# Side-chain swaps in a minibinder against a GatB/YqeY domain

Target, a GatB/YqeY domain-containing protein from the Terrabacteria group: MVTQSLRDTLTADMKQAMRDRDNETRDTIRFLLSAVKSAEIDKREPLTGDEETALLRSQAKQRRDSIEQFRAGQRDDLADREAAQLAVLERYLPQQMSDEELAGFVAQGIAEAGATSPKEMGKVMGLLTRRSEGRVDGGRLSASVRSALAGDTSG

Starting minibinder, 68 residues: GTEPYEALRDPDLLARAKREVRRRKYPGVSAKVFNRRADEIVDSVLDLGYVPPPEDEELLDELAAVVQ

The site on the target was mostly helical. It offered the hydrophobic side chains of Phe31, Phe70 and Leu78 among polar and charged ones, including Gln62, Arg63, Gln69, Arg75, Asp77, Arg81 and Glu82. The binder met it with helix 3, the flanking loops and the start of helix 4.

All structures and outcomes here were computed by structure prediction, and none was measured. Each design made one swap in the template, the best sequence up to that point.

## 1. Arg36Glu

Predicted affinity fell sharply with Arg36Glu. In helix 3 of the binder, Arg36 had rested against the target's Gln62; with glutamate there, the binder could not be placed reliably. That contact alone did not explain so large a loss.

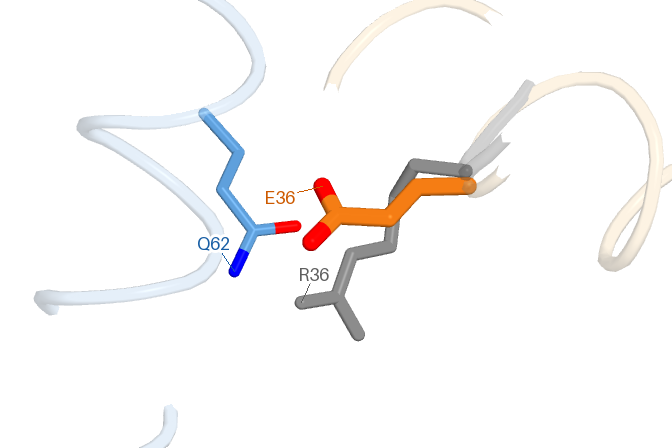
Arg36Glu laid onto the template's pose near target Gln62, with the old side chain in gray, the new one in orange and target residues in blue. In every panel, a dashed line is a polar contact in that particular model; some don't hold up in repeat predictions, and the text doesn't count them.

## 2. Arg36His

Arg36His was predicted to be tolerated, and the template stayed as it was. Histidine kept the contact with target Gln62 and added a hydrogen bond to it, for no net gain. The position evidently did not require arginine.

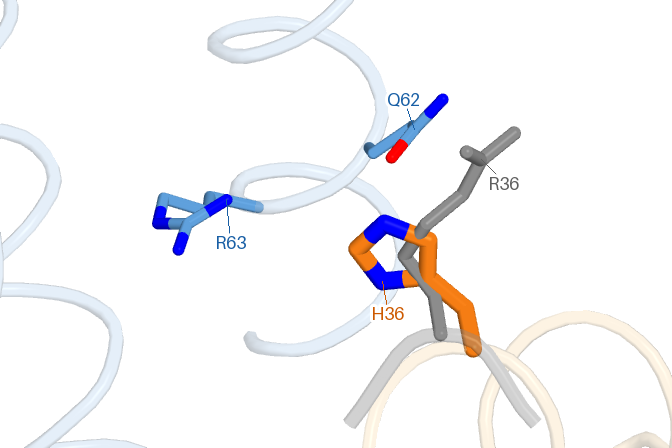
Arg36His with target Gln62 and Arg63.

## 3. Glu40Asn

The calculation strongly disfavored Glu40Asn. Binder Glu40, in helix 3, had lain against target Phe31 and formed a salt bridge with target Arg63, whereas the variant gave no dependable complex. Asparagine is shorter and neutral, so it could not replace the charge pair and may also have fallen short of the ring.

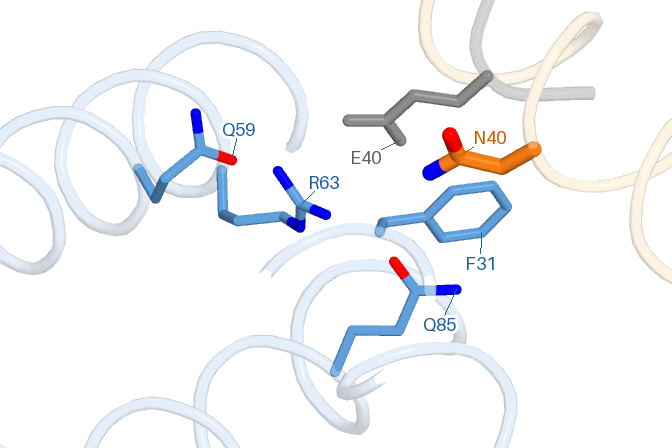
Glu40Asn with target Phe31, Gln59, Arg63 and Gln85.

## 4. Asp12Ala

Asp12Ala left predicted affinity about level and was not kept. Neither side chain made a consistent contact with the target from this position in binder helix 2. Elsewhere, binder Val33 lost touch with target Asp65 at no apparent cost.

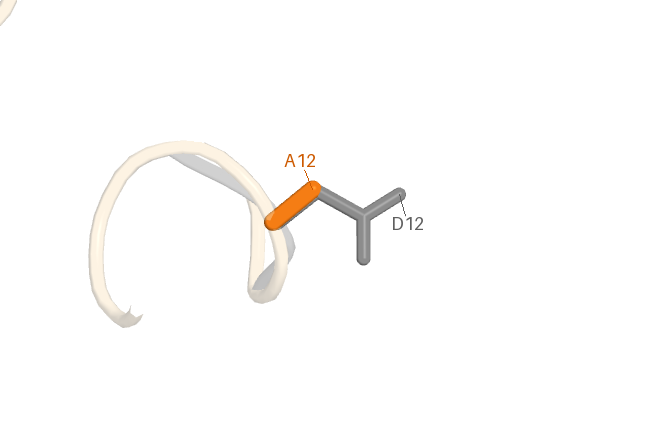
Asp12Ala, with the old binder laid onto the new pose and no target residue near enough to draw.

## 5. Tyr26Phe

Predicted affinity rose sharply with Tyr26Phe, and this design became the template. From the binder loop before helix 3, tyrosine had touched only Leu78 of the target; phenylalanine reached the target's Phe70 and Arg75 as well. The swap removed just a hydroxyl, a group that is costly to bury without a hydrogen-bond partner. Its absence probably let the ring settle further into this largely hydrophobic patch.

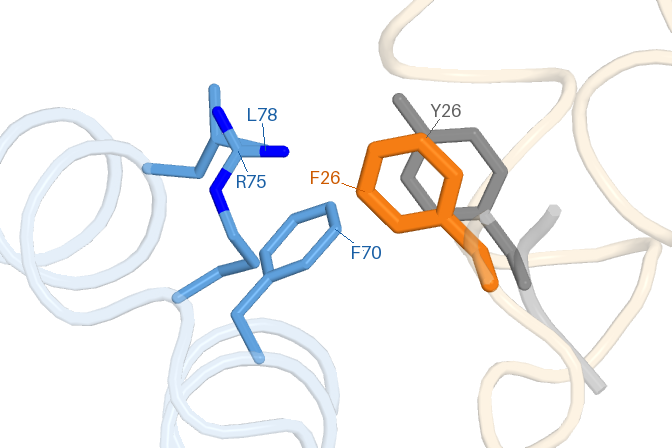
Tyr26Phe with target Phe70, Arg75 and Leu78.

## 6. Glu58Lys

The calculation was indifferent to Glu58Lys, so the template was unchanged. In binder helix 4, Glu58 had paired with target Arg75 while sitting near the negative charge of target Asp77. Lysine gave up the salt bridge and brought a positive charge close to that arginine, but it also ended the repulsion with the aspartate. These effects may have offset each other, or all been weak.

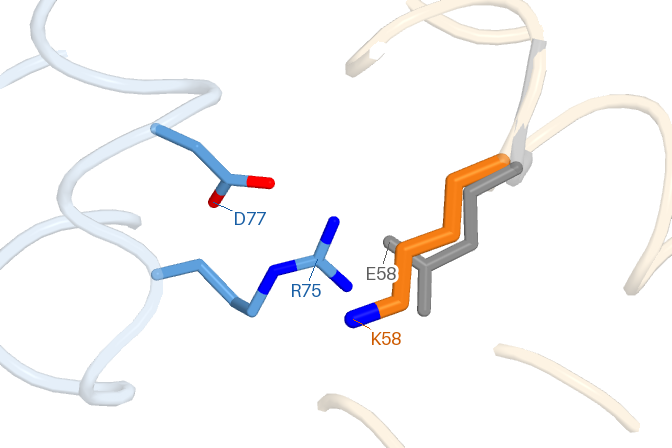
Glu58Lys with target Arg75 and Asp77.

## 7. Ser30Asn

Ser30Asn was predicted to be severely damaging. Binder Ser30, in the loop before helix 3, had held target Gln69 through both backbone and side-chain hydrogen bonding. Asparagine kept the backbone bond but otherwise only leaned on the glutamine, suggesting that the short hydroxyl had a geometry the amide could not match. Farther away, binder Glu55 lost its contact with target Leu78 and its salt bridge to target Arg81, which may have added to the cost.

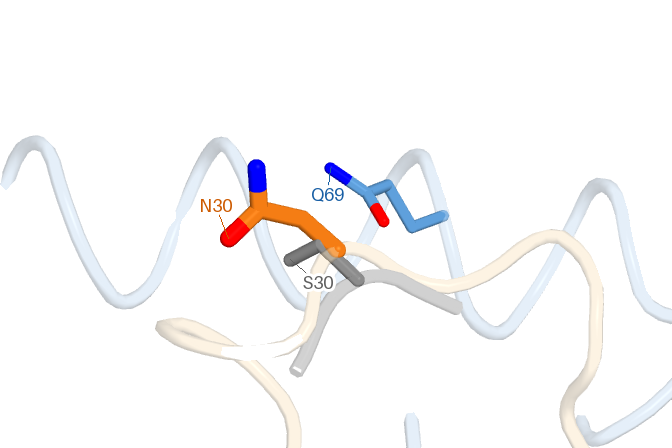
Ser30Asn with target Gln69.

## 8. Leu59Ile

Leu59Ile was predicted to be advantageous and was carried forward. Leucine at this position in binder helix 4 had made no lasting contact with the target, but isoleucine packed against target Leu78. Branching closer to the backbone apparently suited the approach to that hydrophobic side chain. The gain came even though binder Glu55 now sat near the like charge of target Asp77.

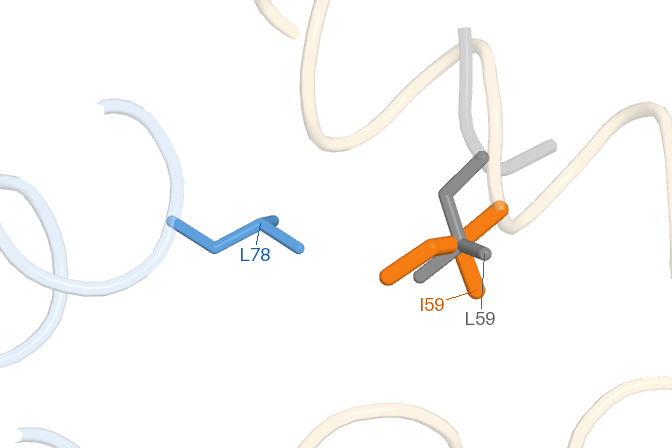
Leu59Ile with target Leu78.

## 9. Glu40Lys

With Glu40Lys, predicted affinity was lower. Like the template's glutamate, lysine lay against target Phe31 and hydrogen-bonded to target Gln85, but the salt bridge to target Arg63 became a meeting of positive charges. Binder Arg36 also lost its salt bridge to target Glu82, among other shifts nearby. Together with Glu40Asn, this pointed to a preference for negative charge at binder position 40.

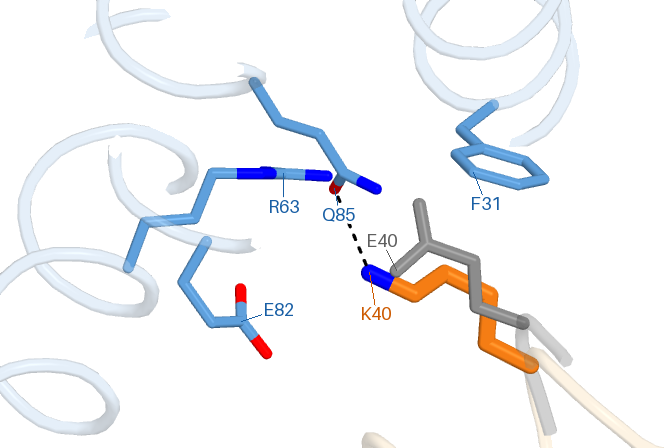
Glu40Lys with target Phe31, Arg63, Glu82 and Gln85.

## 10. Glu55Leu

Glu55Leu was heavily disfavored by the calculation. Binder Glu55, in helix 4, had lain against the target's Asp77, Leu78 and Arg81, forming a salt bridge with the last. With leucine, no trustworthy binding mode emerged. A purely hydrophobic side chain was probably a poor match for such charged surroundings.

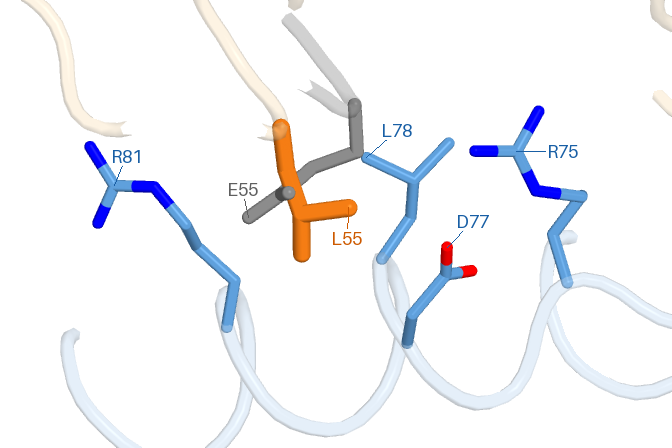
Glu55Leu with target Arg75, Asp77, Leu78 and Arg81.

## 11. Arg37Phe

Arg37Phe lowered predicted affinity. From binder helix 3, Arg37 had contacted the target's Phe70, Leu78 and Glu82, with a hydrogen bond to the leucine's backbone and a salt bridge to the glutamate, despite the like charge of target Arg81 nearby. Phenylalanine kept only the packing against target Phe70 and Leu78. In addition, binder Val33 came away from target Phe70, and binder Pro53 from target Arg81.

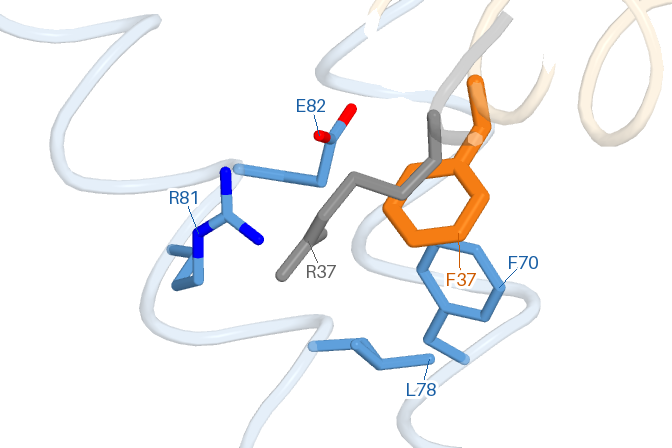
Arg37Phe with target Phe70, Leu78, Arg81 and Glu82.

## 12. Arg37Leu

Arg37Leu was predicted to be tolerated, though the template retained arginine. Leucine fitted against the target's Phe70, Leu78 and Arg81, and among several changes elsewhere, binder Glu40 gained a salt bridge to target Arg81. Since leucine also gave up arginine's polar bonds, their loss alone could not account for the Arg37Phe result. The bulky, rigid ring may simply have fitted less well than an aliphatic chain.

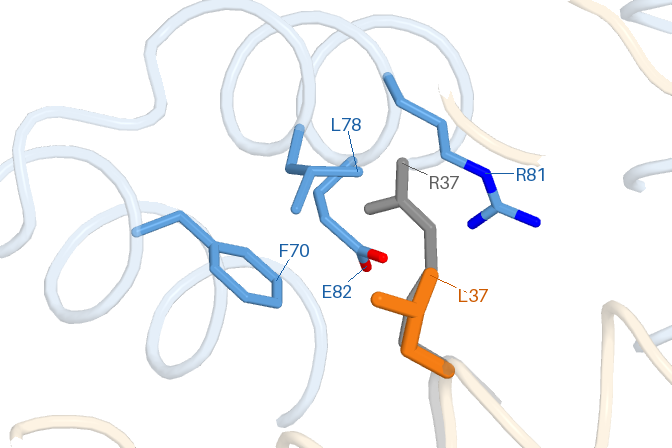
Arg37Leu with target Phe70, Leu78, Arg81 and Glu82.

## 13. Glu58Trp

Predicted affinity hardly moved with Glu58Trp, and the swap was not adopted. Tryptophan only grazed target Arg75, giving up both the salbridge to it and the repulsion from target Asp77. With acidic, basic and aromatic residues faring alike, binder position 58 appeared to contribute little.

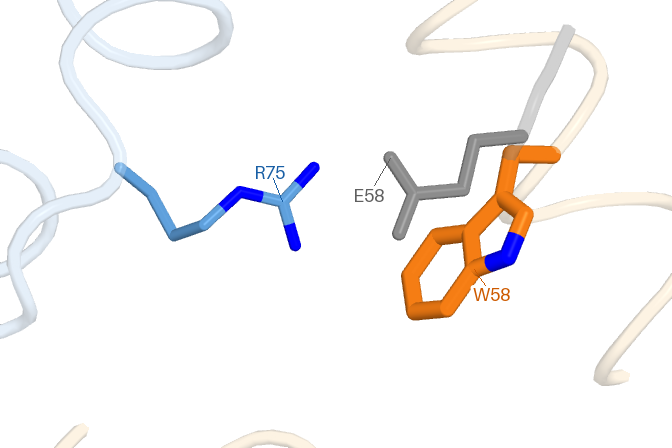
Glu58Trp with target Arg75.

## 14. Val33Ala

The calculation disfavored Val33Ala. Valine in binder helix 3 had nestled among the target's Asp65, Ser66, Gln69 and Phe70, of which alanine reached only Gln69. Neighboring contacts shifted too, with binder Phe26 trading target Phe70 for target Arg75. Removing valine's methyl groups probably left this part of the interface underpacked.

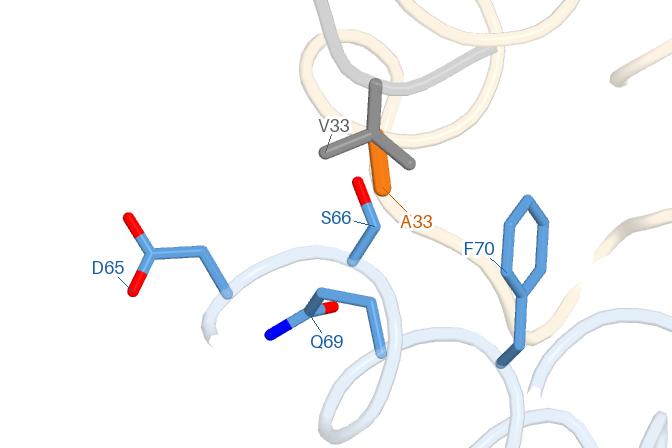
Val33Ala with target Asp65, Ser66, Gln69 and Phe70.

## 15. Arg36Asp

Arg36Asp made little difference to predicted affinity and was not carried forward. In this template, binder Arg36 had contacted the target's Gln62 and Arg63 and paired with its Glu82. Aspartate merely brushed target Gln62, although relief of the repulsion from target Arg63 may have compensated. Negative charge alone therefore could not explain the steep fall with Arg36Glu. That swap was made on an earlier template, and the contacts did not resolve the difference.

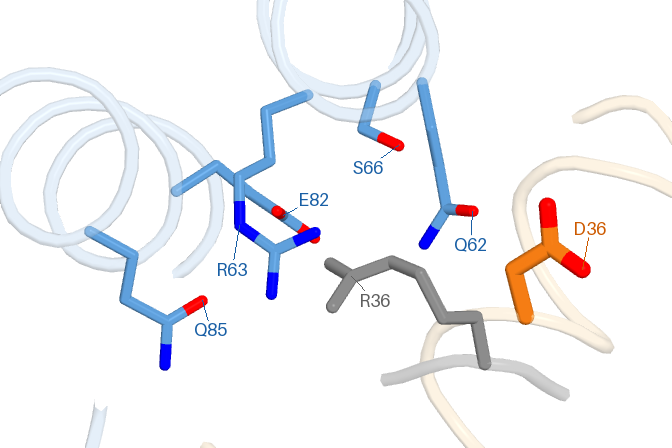
Arg36Asp with target Gln62, Arg63, Ser66, Glu82 and Gln85.

## 16. Ser44Gly

The calculation favored Ser44Gly, which entered the template. Serine in binder helix 3 had rested on target Phe31. Glycine scarcely reached that ring, but the binder's Leu48 and Tyr50 both gained contact with it. Exchanging a polar neighbor for these larger, more hydrophobic ones plausibly suited the aromatic surface.

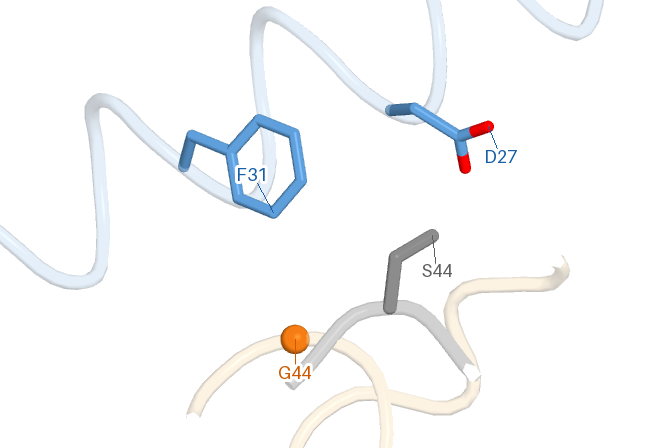
Ser44Gly with target Asp27 and Phe31.

## 17. Gly44Met

Gly44Met was predicted to be tolerated, and glycine stayed. Methionine packed directly against the target's Asp27 and Phe31, while binder Tyr50 lost its contact with the ring and binder Leu48 gained one with target Ser34. Small size was thus unlikely to be the whole reason for glycine's advantage over serine. Both results fitted a preference for nonpolar cover on target Phe31, supplied either by binder position 44 or by its neighbors.

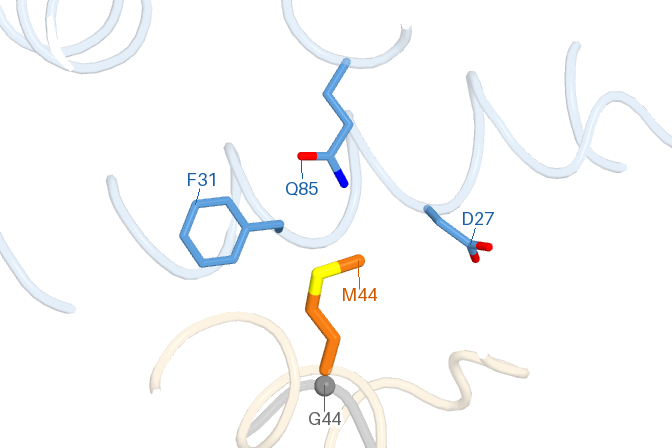
Gly44Met with target Asp27, Phe31 and Gln85.

## The final template

The best design overall was design 16, which carried Tyr26Phe + Leu59Ile + Ser44Gly. Its predicted affinity was far higher than that of the starting sequence, and its interface was modelled with confidence.

Final sequence: GTEPYEALRDPDLLARAKREVRRRKFPGVSAKVFNRRADEIVDGVLDLGYVPPPEDEEILDELAAVVQ

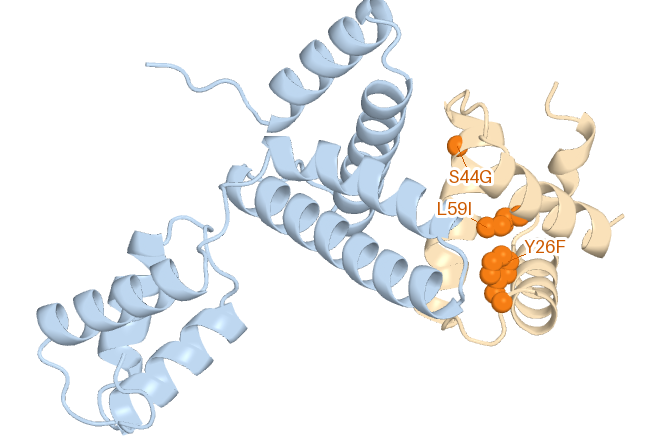
The whole final complex, with the target in pale blue, the binder in pale orange and the changes Tyr26Phe + Leu59Ile + Ser44Gly as orange spheres.

## What this target wants from a binder

The predictions favored nonpolar cover for two areas of the target. At its Phe70 and Leu78, that came from the binder's Phe26, Val29, Val33 and Ile59, with tyrosine at 26, alanine at 33 and leucine at 59 all faring less well. At the target's Phe31, it came from the binder's Leu48 and Tyr50, and either glycine or methionine served at binder position 44.

Around those areas, the predictions favored specific polar partners: binder Ser30 to hydrogen-bond with target Gln69, binder Glu40 to pair with target Arg63, and binder Glu55 beside target Arg81. Binder position 37 accepted arginine or leucine. Binder positions 12 and 58 were indifferent to the swaps tried, and position 36 tolerated histidine and aspartate.

The binder changes to avoid, by the same predictions, were loss or reversal of the negative charge at 40, leucine at 55, asparagine at 30, a smaller side chain at 33, phenylalanine at 37 and, at least in the starting sequence, glutamate at 36.